# Side-chain changes in a minibinder against an archaeal Toprim domain

The site on the Toprim domain-containing protein from Hadesarchaea archaeon posed a mixed chemical problem. Its helices presented leucines among charged and polar side chains, while neighboring loops offered glycine, alanine and exposed backbone. A binder had to cover the nonpolar patches without leaving buried polar groups unpaired.

Target sequence: MNRAEVLEEIRGTLQELAQLASDGIMLVVEGRRDVESLERLGIAGRFFTLLNGNRLIESIEVLAREREVIMLVDFDRRGRELLAFCRRHLGARGVRLNVEIWERLRALVGRQVKDIEGLATYLDSGRKP

The starting design was a 74-residue minibinder that met the site with two helices joined by a loop.

Starting sequence: QSEELKKAKFEYEVLKKKKRRMAKRGAKLLFNPGEDSAEKMETYAKQAKRLRKKLFKVEKLIARLEEKEKEEKQ

Predicted complex (target, then binder):
């Protein structure tokens, strides 16, 4: 797949994310910089930051009130560990974890992008002439 | 409820509606980027951040006023 095709697939994936966010589904990210990066990508909505000073299990209690959440953690090992923790604990409470967006973005960017902030930078360099 | 609390809750509902509209605008911008899409996206990001900060301030105000009313009833 060439660069232009990858960028188009990423754009389509972000449009799907924006639609889900506009429907009121909670977006779970690691920190505030990720929120700002998503807003730069045209995505506003309900955000929850996992790195918020509280223990992760306390974050699970808050998120357990949702029917569905979209996981947008880093693409690295720590992000995968956070995702596994949330899948186990939120799944046990009947919350649907949407990881499809995360999986598609990770597959499209490969190892060159580690997080949402890097994704925003990657798309900016693809748009420059 | 005090008049302050009623006003804050009303403002919160107005801002929540603005946030939903903002999210829908973002989806439309992503669907059809034009030649000036970078400028439109930068403007969008600034507006989204401003709205998020305003919502946070109103949420904190509501929490403070609700705590104050609890204390006054005890």
């Amino acid at each position: 797949m060439n660069r232009a095709e990858v960028l188009e697939e990423i754009r389509g994936t972000l449009q799907e994310l924006a639609q889900l966010a506009s429907d009121g589904i909670m977006l779970v990210v690691e920190g505030r910089r990720d929120v700002e990066s998503l807003e730069r990508l045209g995505i506003a909505g309900r955000f929850f930051t996992l790195l918020n000073g509280n223990r992760l299990i306390e974050s699970i209690e808050v998120l357990a009130r949702e029917r569905e959440v979209i996981m947008l953690v880093d693409f690295d090992r720590r992000g995968r560990e956070l995702l596994a923790f949330c899948r186990r604990h939120l799944g046990a409470r009947g919350v649907r974890l949407n990881v499809e967006i995360w999986e598609r973005l990770r597959a499209l960017v490969g190892r060159q992008v580690k997080d949402i902030e890097g994704l925003a930078t990657y798309l900016d360099s693809g748009r420059k002439p | 409820q005090s008049e302050e609390l009623k006003k804050a809750k009303f403002e919160y509902e107005v801002l929540k509606k603005k946030k939903r509209r903002m999210a829908k605008r973002g989806a439309k911008l992503l669907f059809n980027p034009g030649e000036d899409s970078a400028e439109k996206m930068e403007t969008y990001a600034k507006q989204a951040k401003r709205l998020r900060k305003k919502l946070f301030k109103v949420e904190k105000l509501i929490a403070r006023l609700e705590e104050k009313e609890k204390e006054e009833k005890q």

All structures and effects described here were computational predictions, and none was tested by experiment. Each mutant was made from, and compared with, the current lead, initially the starting design. All changes were in the binder.

(1) The changes p.Lys24Arg and p.Tyr44Lys were predicted to weaken binding greatly. In helix 2, Tyr44 had rested on target Gly42 and hydrogen-bonded to the backbone of Gly42 and Ala44, whereas Lys24 in helix 1 had only grazed target Ser22. The mutant could not be placed reliably, perhaps because lysine lacks a ring to cover that loop.

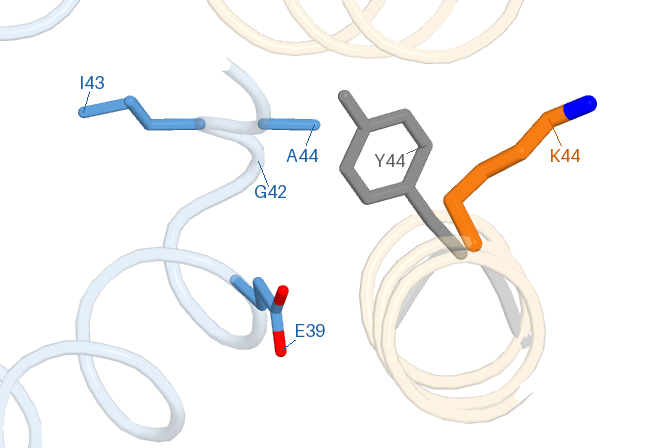
The p.Tyr44Lys change overlaid on the earlier pose near target Gly42 and Ala44, with the old side chain gray, the new one orange and target residues blue. Only one of the repeated predictions is pictured each time, with dashes for its possible hydrogen bonds; the discussion ignores those that don't recur across predictions.

(2) A large loss of binding was predicted for p.Ala23Met with p.Tyr44Trp. Ala23 in helix 1 had fitted against target Ser22, and Tyr44 against the Gly42 loop. No dependable arrangement emerged, and either larger side chain may have crowded the interface.

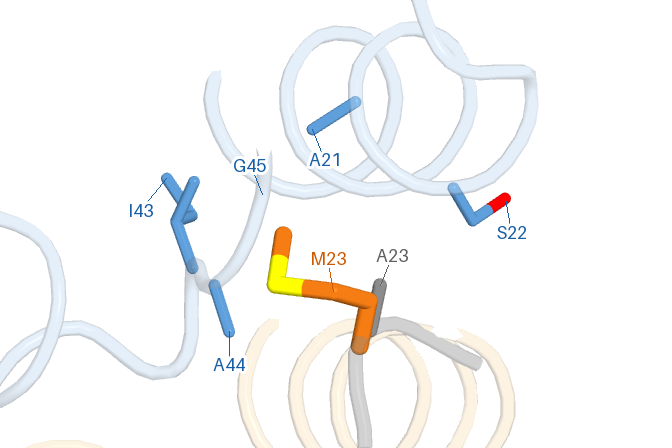
The p.Ala23Met change overlaid on the earlier pose, near target Ala21, Ser22 and Ala44.

(3) In helix 2, p.Met41His and p.Arg52Leu were predicted to weaken binding sharply. Met41 had contacted target Leu41, while Arg52 had lain against target Val35 and formed a salt bridge with Glu39, despite the nearby positive charge of Arg32. Leucine could not supply that bridge, but the mutant's uncertain placement left the cause unresolved.

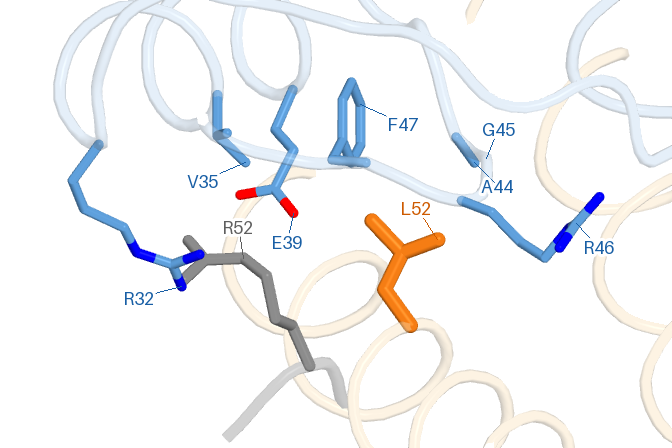
The p.Arg52Leu change beside target Arg32, Val35 and Glu39.

(4) Combining p.Lys24Pro with p.Met41Lys gave much weaker predicted binding. The contacts of Lys24 with target Ser22, already faint, and of Met41 with target Leu41 gave way to an ill-defined complex. Proline lacks the backbone hydrogen that helices rely on and may have distorted helix 1, although it was not tested alone.

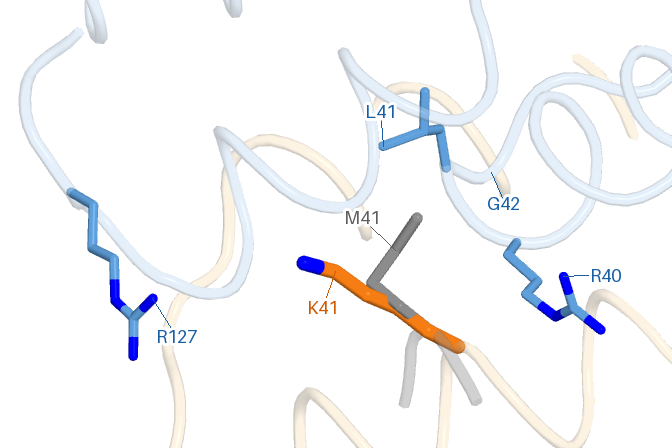
The p.Met41Lys change beside target Arg40, Leu41 and Arg127.

(5) The mutant with p.Ala27Arg, p.Pro33Arg, p.Met41Arg and p.Tyr44Phe left predicted binding about the same, and the starting design remained the current lead. Arg27 in helix 1 kept alanine's contact with target Ala18. In the loop, Arg33 gained a salt bridge to target Glu8 but approached Arg11, and binder Arg41 exchanged packing for proximity to the similarly charged target Arg127. Phe44 lay against target Glu39 and Gly42 without tyrosine's hydrogen bonds. Gains and losses may have cancelled.

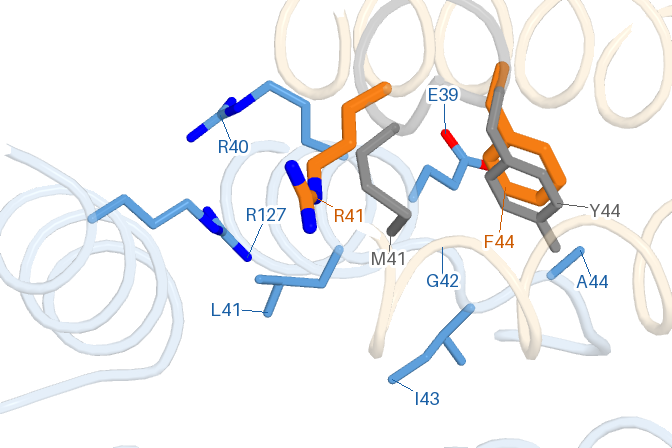
The p.Tyr44Phe and p.Met41Arg changes near target Glu39, Leu41, Gly42 and Arg127.

(6) Together, p.Val14Lys, p.Lys19Gln, p.Arg20Met and p.Lys53Phe were predicted to strengthen binding, and all were carried forward. In helix 1, Gln19 preserved lysine's contact with target Gly45 and added a hydrogen bond to its backbone. Met20 reached target Gly24, where arginine had found no stable partner. Positions 14 and 53 stayed out of steady contact, so a better fit to the glycines' accessible backbone was the likelier explanation.

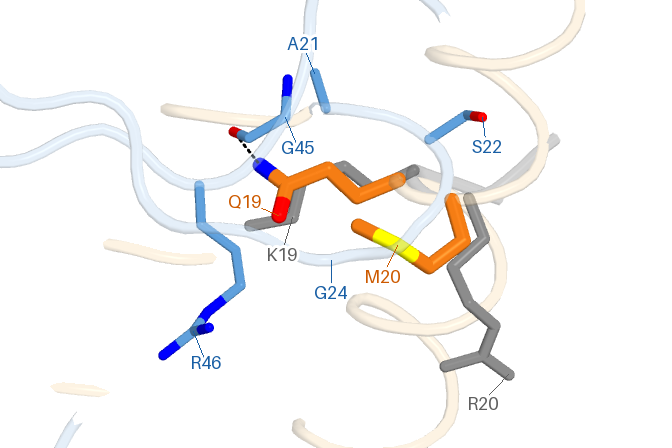
The p.Lys19Gln and p.Arg20Met changes near target Ser22, Gly24 and Gly45.

(7) The pair p.Lys16His and p.Phe56Glu was predicted to strengthen binding greatly, and this mutant became the current lead. Neither original residue had engaged the target steadily. His16 in helix 1 now leaned on target Arg46, and Glu56 in helix 2 formed a salt bridge with target Arg32. The acid may have offset repulsion between that arginine and binder Arg52, but the two changes were not assessed separately.

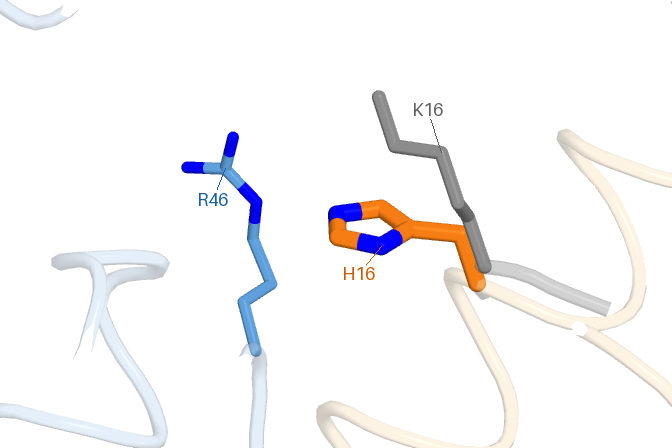
The p.Lys16His change beside target Arg46.

(8) With p.Met20Asn and p.Phe31Leu, binding was predicted to weaken. Met20 had packed against target Ser22 in the current lead, whereas the shorter, polar asparagine only skimmed Ala21, Ser22 and Gly24. Leu31 kept phenylalanine's contact with target Gln15, which pointed to lost packing at position 20 as the more probable cause.

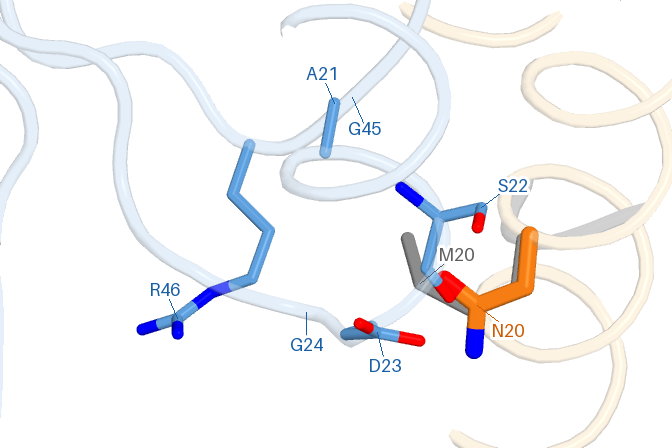
The p.Met20Asn change near target Ala21, Ser22 and Gly24.

(9) The changes p.Leu30Met and p.Ala38Glu were predicted to weaken binding. In helix 1, Met30 met target Leu14 and Gln15 just as leucine had. In helix 2, Glu38 lost alanine's marginal contact with target Arg127 and formed no lasting salt bridge. These small differences did not clearly explain the result.

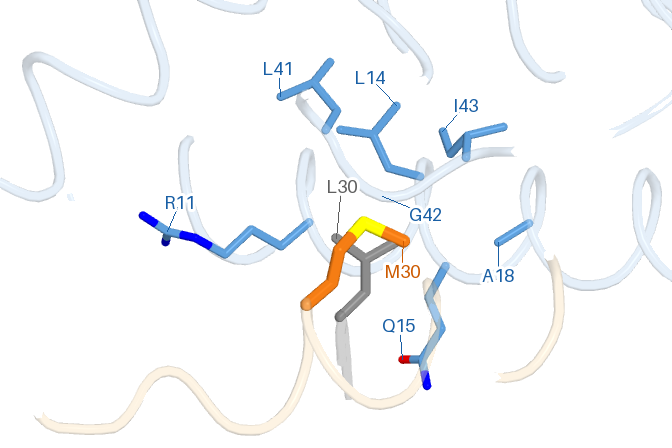
The p.Leu30Met change near target Arg11, Leu14 and Gln15.

(10) Introducing p.Lys24Arg and p.Phe31Gly was predicted to strengthen binding, and both changes were kept. Arg24 brushed target Ser22 as lysine had, and Gly31 gave up most of the contact with target Gln15. Elsewhere, binder Asp36 gained salt bridges to target Arg11 and Arg127, and binder Ala45 reached target Glu39. Glycine near the end of helix 1 may have let the adjoining loop settle closer.

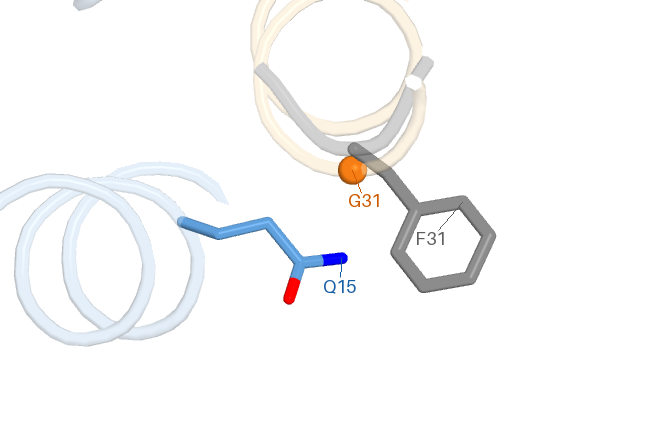
The p.Phe31Gly change beside target Gln15.

(11) The combination of p.Leu30Asn, p.Tyr44Gln, p.Ala45Gly and p.Ala48Ile was predicted to weaken binding severely. Asn30 added a hydrogen bond to the backbone of target Leu41, and Ile48 extended its packing from target Glu39 to Gly42 and Ala44. However, Gln44 lost tyrosine's hydrogen bonds, Gly45 lost most of alanine's packing, and binder Asp36 parted from target Arg11. Reduced nonpolar surface at positions 30 and 44, or a glycine within helix 2, may have outweighed the gains.

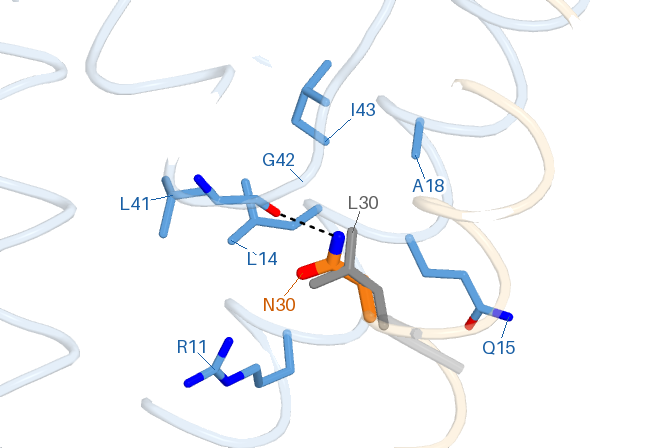
The p.Leu30Asn change near target Leu14, Gln15 and Leu41.

(12) In helix 1, p.Met20Tyr and p.Met22Phe produced a large fall in predicted binding. Tyr20 retained target Gly24 but not Ser22, while Phe22 stayed against target Ala44. Binder Asp36 lost its salt bridges, and the Leu30 backbone lost its hydrogen bond to target Arg11. Rigid rings may have seated the helix less well than flexible methionines.

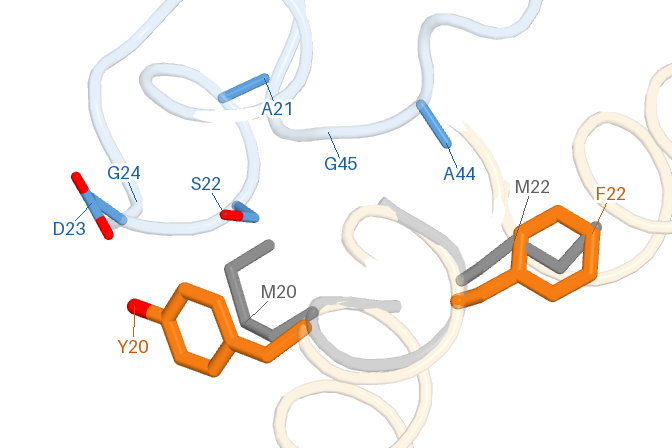
The p.Met20Tyr and p.Met22Phe changes near target Ser22, Gly24 and Ala44.

(13) For p.Ala23Arg, p.Ser37Phe, p.Lys49Glu and p.Glu56Gln, binding was predicted to weaken greatly. Ala23 had sat against target Ala21 and Ser22, and Lys49 had paired with target Glu36. Ser37 had only brushed target Lys128 and Pro129, and Glu56 no longer held a steady contact in the current lead. The mutant found no convincing position, plausibly through crowding at position 23 or repulsion from the reversed charge at position 49.

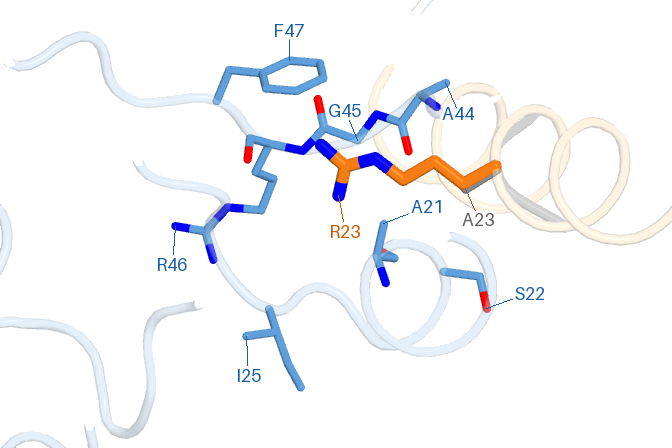
The p.Ala23Arg change overlaid on the earlier pose, near target Ala21, Ser22 and Gly45.

(14) The adjacent changes p.Gly26Gln and p.Ala27Arg were predicted to weaken binding sharply. Gly26 had scarcely touched target Ala18 and Gly42, and Ala27 had rested on Ala18. Gln26 and Arg27 hydrogen-bonded to the target backbone at Glu39 and Gly42, respectively, but the binder shifted, separating His16 from target Arg46 and Gln19 from target Gly45. Because mutant 5 had accommodated Arg27, added bulk at position 26 was the stronger suspect.

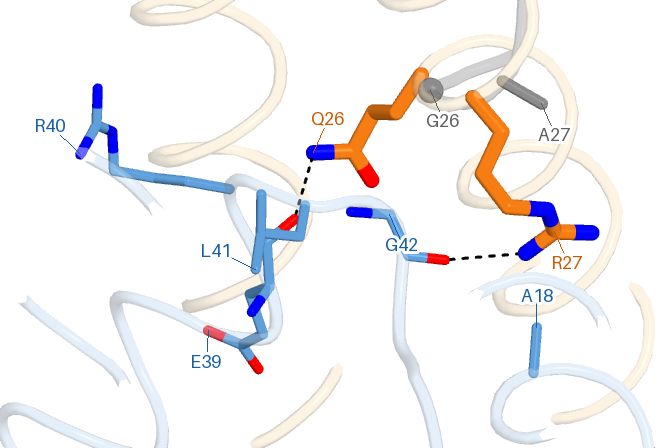
The p.Ala27Arg and p.Gly26Gln changes near target Ala18, Glu39 and Gly42, with the old binder overlaid on the new pose.

(15) Predicted binding was essentially unchanged by p.Glu11Lys with p.Ala27Lys, and neither was kept. Binder position 11 remained out of steady contact. Lys27 extended beyond target Ala18 to hydrogen-bond with target Gln19 and, through its backbone, Gln15. Loss of the bridge from binder Asp36 to target Arg127 may have offset these gains.

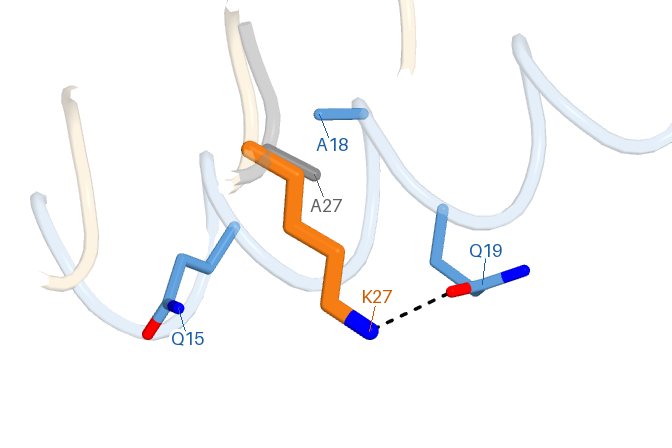
The p.Ala27Lys change beside target Gln15, Ala18 and Gln19.

(16) The mutant carrying p.Met41Leu and p.Tyr44His was predicted to bind about as well as the current lead, which it did not replace. Leu41 only grazed target Leu41 and Arg127, where methionine had packed. His44 still covered target Gly42 but lacked tyrosine's hydrogen bonds, and binder Asp36 lost its salt bridges. The contacts did not explain why these losses cost so little.

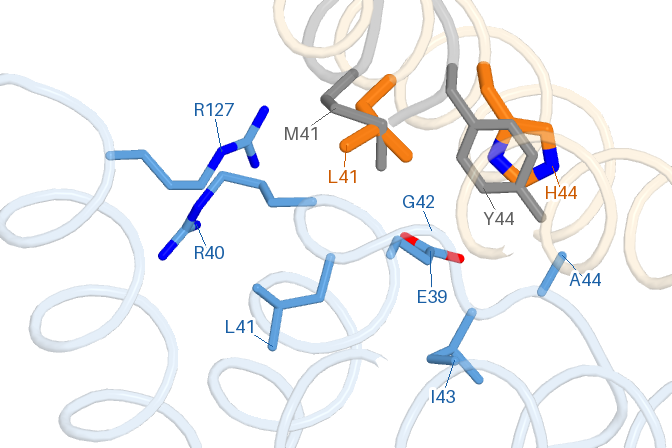
The p.Tyr44His and p.Met41Leu changes near target Leu41, Gly42, Ala44 and Arg127.

(17) Pairing p.Met22Leu with p.Ala27Lys was predicted neither to strengthen nor to weaken binding appreciably, and the current lead stood. Leu22 preserved methionine's contact with target Ala44. Lys27 again reached beyond target Ala18 to Gln15 and hydrogen-bonded to target Gln19, while binder Met20 left target Gly24. The new hydrogen bond may have offered little advantage over bonding to water.

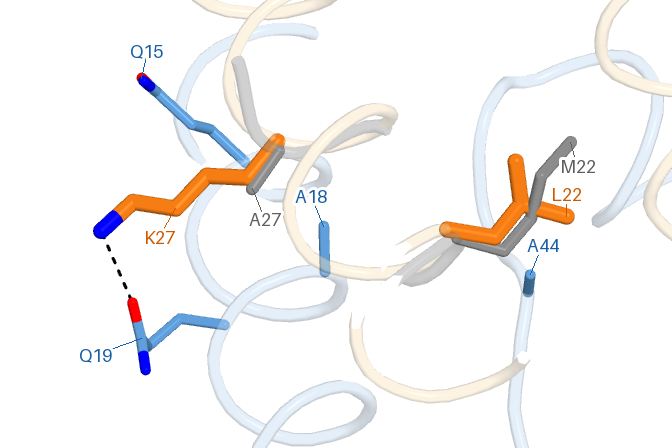
The p.Ala27Lys and p.Met22Leu changes near target Gln15, Ala18, Gln19 and Ala44.

The best design overall was mutant 10, which had a confidently modelled interface and was predicted to bind far more strongly than the starting design. It carried p.Val14Lys, p.Lys16His, p.Lys19Gln, p.Arg20Met, p.Lys24Arg, p.Phe31Gly, p.Lys53Phe and p.Phe56Glu.

Final sequence: QSEELKKAKFEYEKLHKKQMRMARRGAKLLGNPGEDSAEKMETYAKQAKRLRFKLEKVEKLIARLEEKEKEEKQ

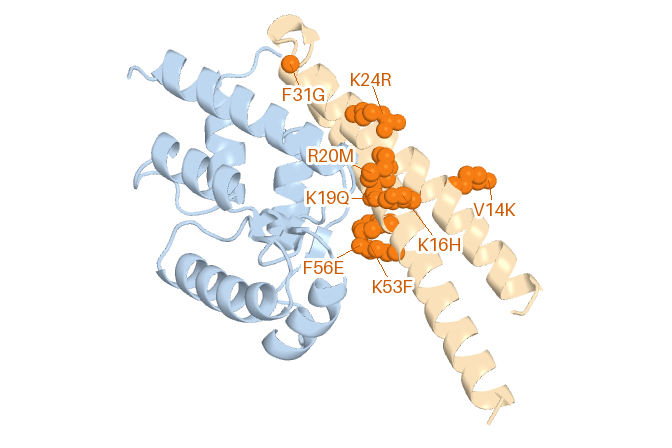
The final complex, with the target pale blue, the binder pale orange and side chains that differ from the start as orange spheres.

Along helix 1, the predictions favored histidine at position 16 against target Arg46, an amide at 19 for the backbone of target Gly45, and a flexible nonpolar chain at 20 over target Ser22 and Gly24. They also favored methionine or leucine at 22, small residues at 23 and 26, and leucine at 30 against target Leu14 and Gln15. Glycine at 31 accompanied the pairing of binder Asp36 with target Arg11 and Arg127, while position 27 accepted longer side chains without net gain.

Along helix 2, the predictions favored a single aromatic ring at 44 over target Gly42, with tyrosine adding hydrogen bonds to the backbone. Alanines at 45 and 48 lay against target Glu39, and basic residues at 49 and 52 met target Glu36 and Glu39. Glutamate at 56 accompanied a large predicted gain, although its salt bridge did not persist. Because every mutant combined changes, these preferences remained inferences. On that basis, the features to avoid were bulk at 23 or 26, paired aromatic rings at 20 and 22, proline or glycine in mid-helix, and loss of the positive charges facing the target's glutamates.